# Mutating a helical minibinder against an Actinoplanes Rieske protein

The target is a Rieske domain-containing protein from Actinoplanes, or possibly one domain of it: MSGPDPVADAARAVRSQLDRLLPADQAAAAATELDAVLRRTDRGEATGPDLLAVLRRREPTRVAALSLLRGERAAAYRPLLGAALDVGGRYVCPRISCPETGDRLDDSEPVPRCPVHGVTMLRA

The starting design is an 87-residue minibinder: SHLEENLDYVEEKLGEEEVKNFRVAAKVVKKEGPEAMKEYTINALRYLIEKYEKIAEALKELGDPSYKLHREVAERLKEMLKEVEAA

Modelled complex:
């Protein structure tokens, strides 16, 4: 939460796409495995190696994780992540380490402002 | 500025998406004055350094040679951080 965790970020992105990446039975198994480790991550445990172990167990999730970690653009996954990647979606405070977020449905809503810092938020 | 110059380097190596939010945020923070901008620059650099070090270690564990690029980026950002802190 307070600092970058790119392995957890990659794992969450892969988790959200499992039905596209894997047949249903394998997707269900991978989801169970990832959720178990991600719950530990959410509690603050250092889980990077365990997340990578789950991700590399199946080739489609390993390749997806490598793509995300290499910095290959989220554009390769934008159609799969849905319309939340356009003007609607999650917004974050531009101050480093600020945890405030906001959501915007579409262009008809104003861009959120950070309730702590008073600055205009940025699309994540 | 130091931040802009190093964001250009990161964009060249890792792509536009890695830096765009930092560029927009820098414009907002710049209006708050030079002390706020220096603080933001230091914090942005520390965040990016930690991020690319973590990515490099993960890629190395997976056996992907691109970890060397990410490590190189982190080391370049450490040099910039020293310059900003000394200014």
């Amino acid at each position: 939460m307070s600092g970058p965790d790119p392995v957890a970020d990659a794992a969450r992105a892969v988790r959200s796409q499992l039905d596209r990446l894997l047949p249903a039975d394998q997707a269900a198994a991978a989801a169970t495995e990832l959720d178990a480790v991600l719950r530990r991550t959410d509690r603050g445990e250092a889980t990077g190696p365990d997340l990578l172990a789950v991700l590399r167990r199946r080739e489609p999730t390993r390749v997806a994780a490598l793509s995300l970690l290499r910095g290959e653009r989220a554009a390769a996954y934008r159609p799969l992540l849905g319309a939340a990647l356009d003007v609607g979606g999650r917004y974050v405070c531009p101050r480093i380490s600020c945890p405030e977020t906001g959501d915007r449905l579409d262009d008809s809503e104003p861009v959120p402002r950070c309730p702590v810092h008073g600055v205009t938020m940025l699309r994540a | 500025s130091h931040l802009e110059e190093n964001l250009d380097y990161v964009e060249e190596k890792l792509g536009e998406e890695e830096v765009k939010n930092f560029r927009v945020a820098a414009k907002v923070v710049k209006k708050e004055g030079p002390e706020a901008m220096k603080e933001y620059t230091i914090n942005a650099l520390r965040y990016l350094i930690e991020k690319y070090e973590k990515i490099a270690e993960a890629l190395k564990e997976l056996g992907d040679p691109s970890y060397k690029l990410h490590r190189e980026v982190a080391e370049r950002l450490k040099e910039m951080l020293k310059e900003v802190e000394a200014a």

The binder's third helix lies across the target's Gly3, Pro4 and Pro6 and a hydrophobic patch formed by Leu52, Leu66 and Leu69. Alongside, binder Glu61 and Asp64 form salt bridges with target Arg56 and Arg70, respectively. All structures and effects described here are computed from models of the interface, not measured.

## Asn21 to Trp and Glu50 to Pro

Mutating Asn21 to Trp and Glu50 to Pro reduces predicted binding. The binder shifts, and position 21, which only grazed target Arg123, now rests on target Leu81. Pro50 keeps the glutamate's contact with target Pro4, but proline lacks a backbone hydrogen-bond donor and may strain the third helix.

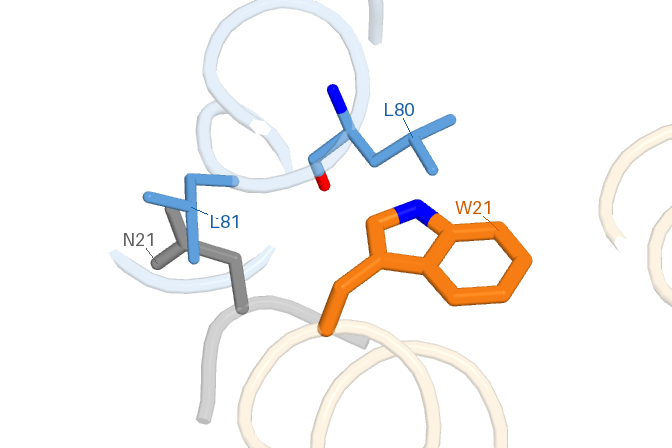
Asn21 to Trp near target Leu80 and Leu81, with the old binder laid onto the new pose; close-ups show old side chains in gray, new ones in orange and target residues in blue. Only one of the repeated predictions is pictured each time, with dashes for its possible hydrogen bonds; a bond that most other predictions lack is treated as absent in the text.

## Tyr47 to Phe and Ala58 to Tyr

The predicted effect of Tyr47 to Phe with Ala58 to Tyr is negative. Phe47 keeps target Pro4 but trades Gly3 for Pro94 and Leu122. Ala58 touched only target Leu52, whereas Tyr58 also spreads over Pro6, Val7 and Leu69 and hydrogen-bonds to Asp5. Its bulk may displace the helix, since binder Lys54 loses its hydrogen bond to the target's Pro4 backbone.

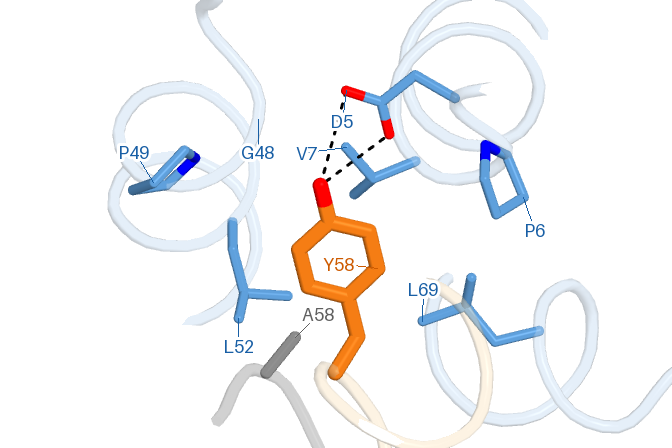
Ala58 to Tyr among target Asp5, Pro6, Val7, Leu52 and Leu69.

## Asn21 to Trp and Lys54 to Ile

Asn21 to Trp combined with Lys54 to Ile is predicted to be harmful. Trp21 finds no lasting partner in the shifted pose. Ile54 still lies against target Pro6, but its hydrocarbon side chain cannot replace the lysine's hydrogen bond to Pro4, a plausible cost.

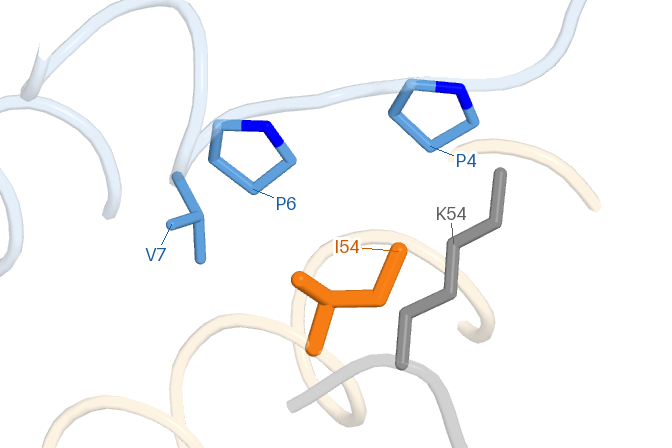
Lys54 to Ile beside target Pro4, Pro6 and Val7.

## Leu59 to Ile and His70 to Tyr

With Leu59 to Ile and His70 to Tyr, predicted binding is improved. Ile59, in the third helix, adds target Leu66 to the leucine's contacts with Leu69 and Arg70. Tyr70, in the fourth, preserves the histidine's packing on target Arg70 and hydrogen bond to its backbone. As the pose shifts, binder Leu62 also reaches target Arg62 and Ala65. Snugger hydrophobic packing may explain the gain, though neither mutation is tested alone. Both are carried forward in the best design so far.

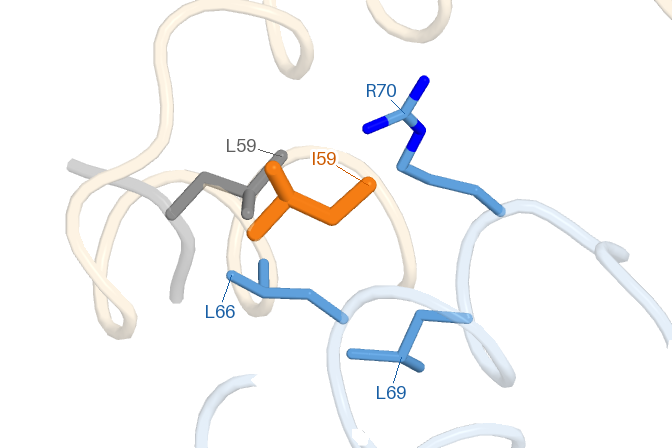
Leu59 to Ile against target Leu66, Leu69 and Arg70.

## Tyr47 to Phe and Leu62 to Asn

Tyr47 to Phe with Leu62 to Asn greatly reduces predicted binding, leaving no reliable pose. Tyr47 had touched target Pro4, while Leu62, late in the third helix, nestled among target Leu52, Arg56, Arg62, Ala65 and Leu66. A shorter, polar asparagine probably suits this largely nonpolar pocket poorly.

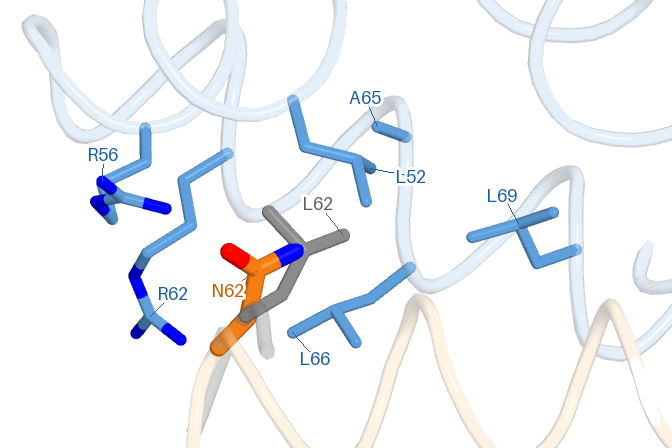
Leu62 to Asn, laid onto the earlier pose, near target Leu52, Ala65 and Leu66.

## Tyr40 to Lys and Ile55 to Trp

The predicted effect of Tyr40 to Lys and Ile55 to Trp is strongly negative, and the binder cannot be placed with confidence. Tyr40 had no regular target partner, but Ile55 packed against target Pro6 and Leu69, where an indole ring may be too large.

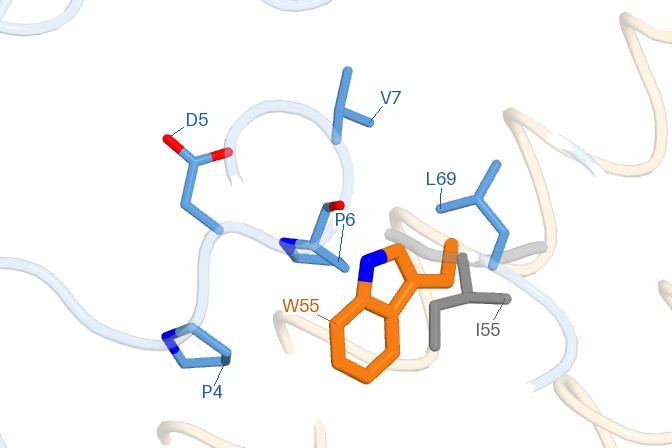
Ile55 to Trp, laid onto the earlier pose, near target Pro6, Val7 and Leu69.

## Lys51 to Ala and Ala58 to Val

Predicted binding falls sharply with Lys51 to Ala and Ala58 to Val. The binder docks differently, and position 51 loses target Pro4. Val58 touches target Val7 and Leu69 as well as Leu52, yet, as with tyrosine, the wider contact accompanies a poorer result, suggesting limited room here.

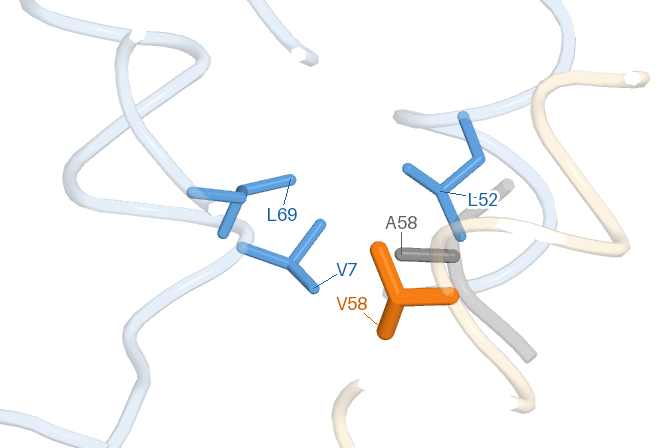
Ala58 to Val near target Val7, Leu52 and Leu69, with the old binder laid onto the new pose.

## Asn43 to Tyr and Leu62 to Trp

Asn43 to Tyr with Leu62 to Trp is predicted to be very harmful. Position 43 stays clear of the target. Trp62 retains the leucine's neighbors and adds target Leu55, but the backbone hydrogen bond to target Arg62 disappears, as does binder Glu61's salt bridge to Arg56. The ring seems to overfill the pocket and shift the helix.

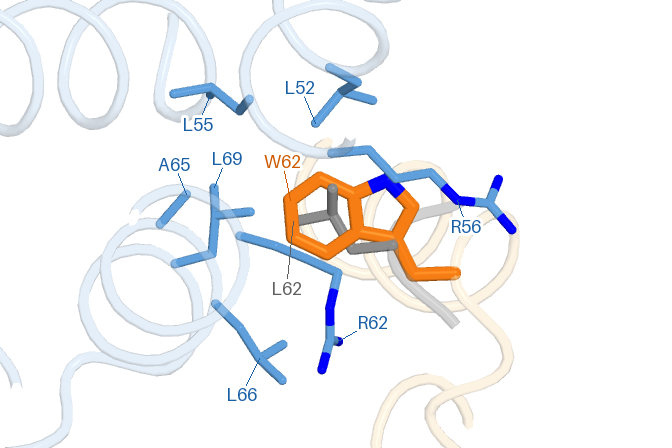
Leu62 to Trp among target Leu52, Leu55, Arg56, Arg62 and Leu66.

## Ile55 to Leu and Leu62 to Gln

Mutating Ile55 to Leu and Leu62 to Gln causes a large drop in predicted binding, and no dependable pose emerges. Leucine reshapes the side chain that met target Pro6 and Leu69. Glutamine brings a polar amide to the pocket by target Leu52 and Leu66, probably the more disruptive change.

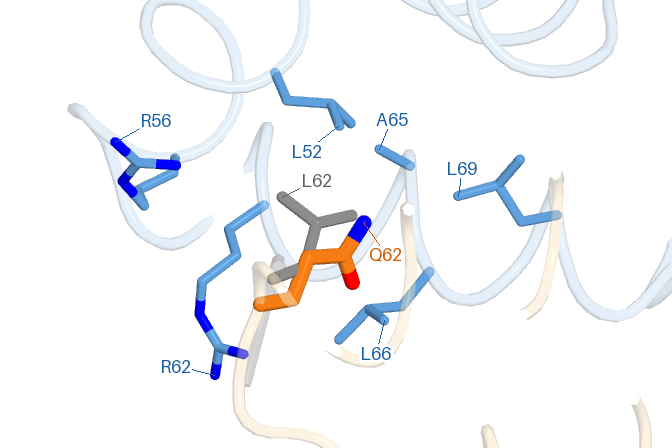
Leu62 to Gln, laid onto the earlier pose, near target Leu52, Ala65 and Leu66.

## Phe22 to Val and Asp64 to Val

For Phe22 to Val with Asp64 to Val, predicted binding is much reduced. Neither residue at position 22 engages the target. Loop position 64 leaves target Leu66 for Pro6 in a different pose. Losing a negative charge near the target's arginines may contribute, as may a poorer-packed binder.

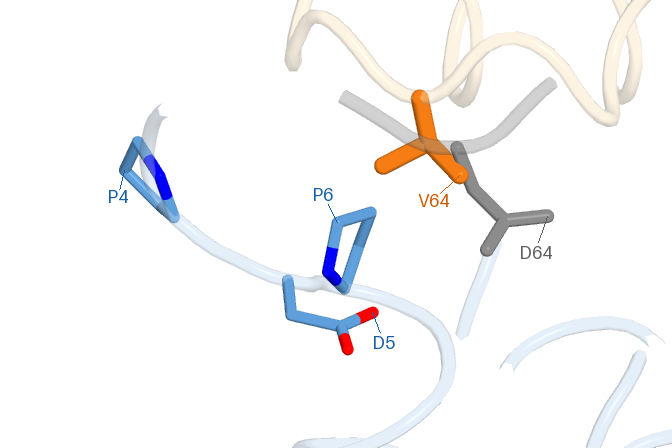
Asp64 to Val near target Pro4, Asp5 and Pro6, with the old binder laid onto the new pose.

## Phe22 to Val and Ile59 to Tyr

Phe22 to Val with Ile59 to Tyr has a negative predicted effect. Val22 again makes no persistent contact. Tyr59 keeps the isoleucine's packing and adds hydrogen bonds to target Arg70 and the Leu66 backbone. However, binder Leu62 loses target Ala65 and binder Tyr70 loses its hydrogen bond, so the ring may unsettle its neighbors.

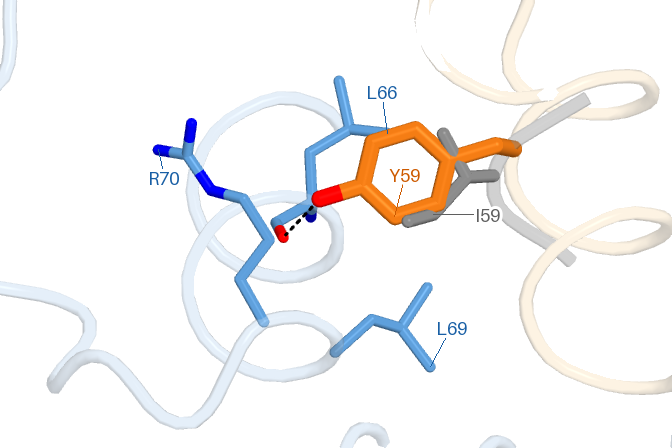
Ile59 to Tyr against target Leu66, Leu69 and Arg70.

## Asn21 to Ile and Leu62 to Ile

Asn21 to Ile and Leu62 to Ile together lower predicted binding steeply. Position 21 remains unengaged. In a new pose, Ile62 holds target Leu52, Arg62 and Leu66 but loses Arg56, Ala65 and the backbone hydrogen bond. Since leucine and isoleucine are isomers, the pocket appears sensitive to shape as well as polarity.

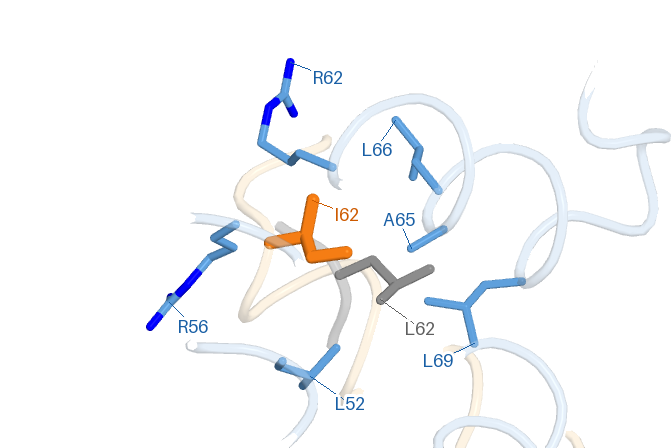
Leu62 to Ile among target Leu52, Arg62, Ala65 and Leu66.

## Asn21 to Asp and Tyr40 to Arg

Predicted binding is essentially unchanged by Asn21 to Asp and Tyr40 to Arg, and neither is kept. The pose differs, but neither position holds a target contact before or after, which may be why the new charges are tolerated.

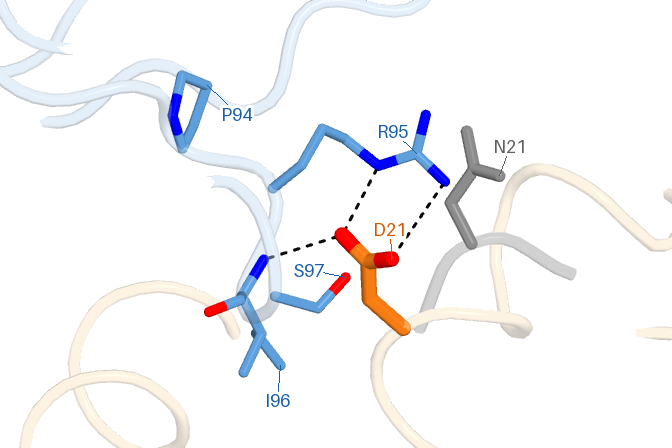
Asn21 to Asp with target Pro94, Arg95, Ile96 and Ser97, the old binder laid onto the new pose.

## Asn6 to Ala and Glu50 to Val

Asn6 to Ala with Glu50 to Val is predicted to be helpful, and both join the best design so far. The binder adopts a different pose, with position 6 still off the interface and Val50 touching target Pro4 as glutamate did. These contacts do not explain the gain. Valine may better suit the nonpolar proline ring, or alanine may stabilize the first helix.

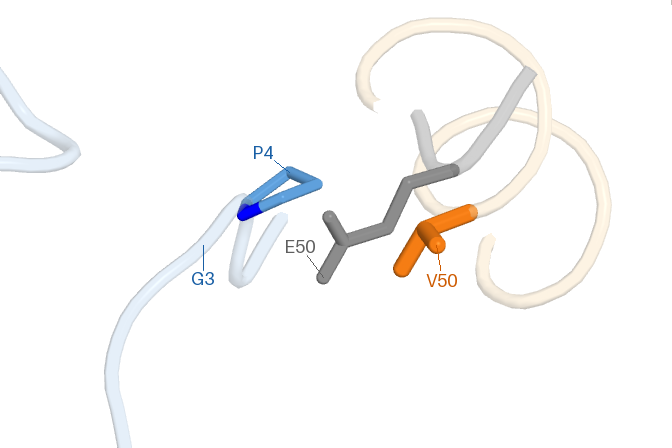
Glu50 to Val beside target Gly3 and Pro4.

## Tyr40 to Thr and Leu62 to Gln

The predicted effect of Tyr40 to Thr with Leu62 to Gln is severely negative, with no trustworthy pose. Tyr40 only brushed target Ser97, Cys98 and Pro99, whereas Leu62 sat among target Leu52, Arg62, Ala65 and Leu66. The recurrence of this result with Gln62 points to the pocket as the likelier cause.

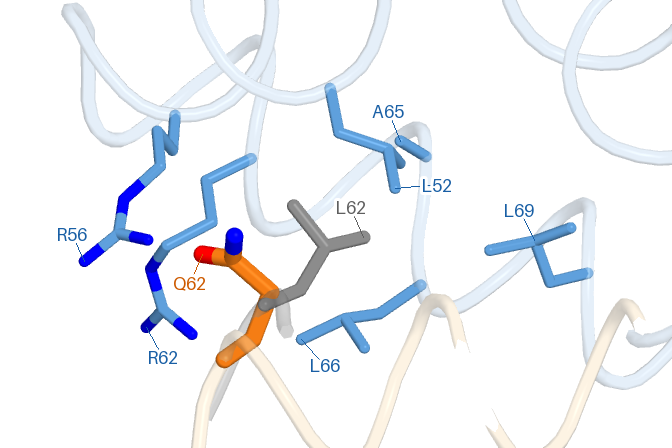
Leu62 to Gln, laid onto the earlier pose, near target Leu52, Arg62 and Leu66.

## Phe22 to Tyr and Ala44 to Leu

Phe22 to Tyr with Ala44 to Leu is predicted to be harmless, but offers no clear gain and is not kept. In a shifted pose, Tyr22 gives up the phenylalanine's contact with target Pro99, while position 44 stays unengaged. The Pro99 contact therefore seems dispensable.

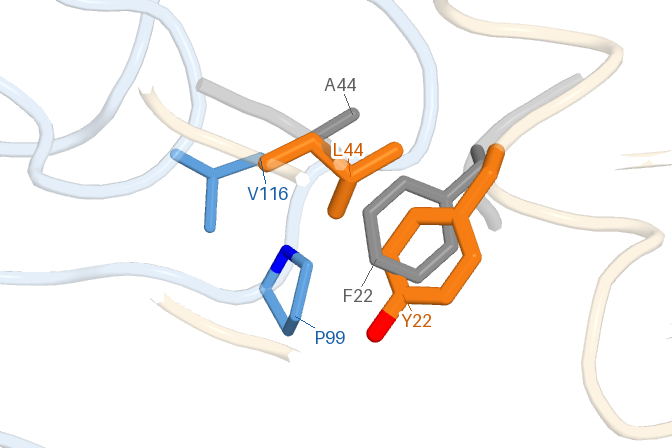
Phe22 to Tyr and Ala44 to Leu, with target Pro99 and Val116.

## The final design and the target's preferences

The best design overall carries Asn6 to Ala, Glu50 to Val, Leu59 to Ile and His70 to Tyr: SHLEEALDYVEEKLGEEEVKNFRVAAKVVKKEGPEAMKEYTINALRYLIVKYEKIAEAIKELGDPSYKLYREVAERLKEMLKEVEAA

Its interface is modelled with confidence, and its predicted binding is greatly improved over the start.

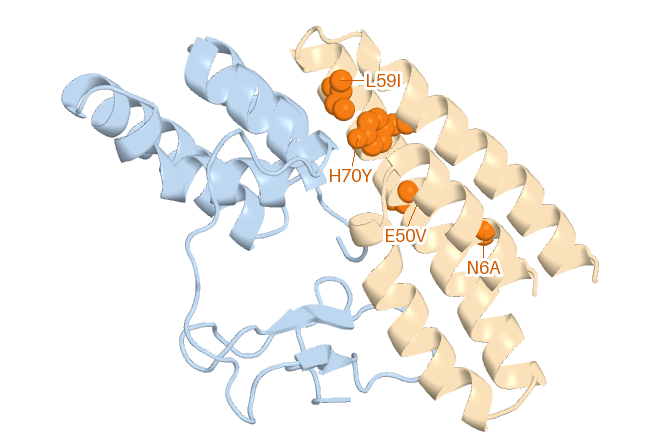
The final complex, with the target pale blue, the binder pale orange and side chains that differ from the start as orange spheres.

The predictions favor a closely fitting helix, although paired mutations leave individual contributions uncertain. The strongest case is for binder Leu62 in the pocket of target Leu52, Arg62, Ala65 and Leu66, where polar, bulkier and differently branched replacements all accompany large predicted losses. Binder Ile55, a small Ala58 and Ile59 extend the hydrophobic face across target Pro6, Leu52, Leu66 and Leu69.

Around this core, the models favor binder Tyr47, Val50 and Lys51 against target Pro4, with Lys54 donating a hydrogen bond to its backbone. Acidic Glu61 and Asp64 complement target Arg56 and Arg70, and binder Tyr70 hydrogen-bonds to the latter's backbone. The predictions argue against proline within the binding helix and large rings at binder positions 55, 58, 59 and 62, where any added contacts tend to cost existing ones.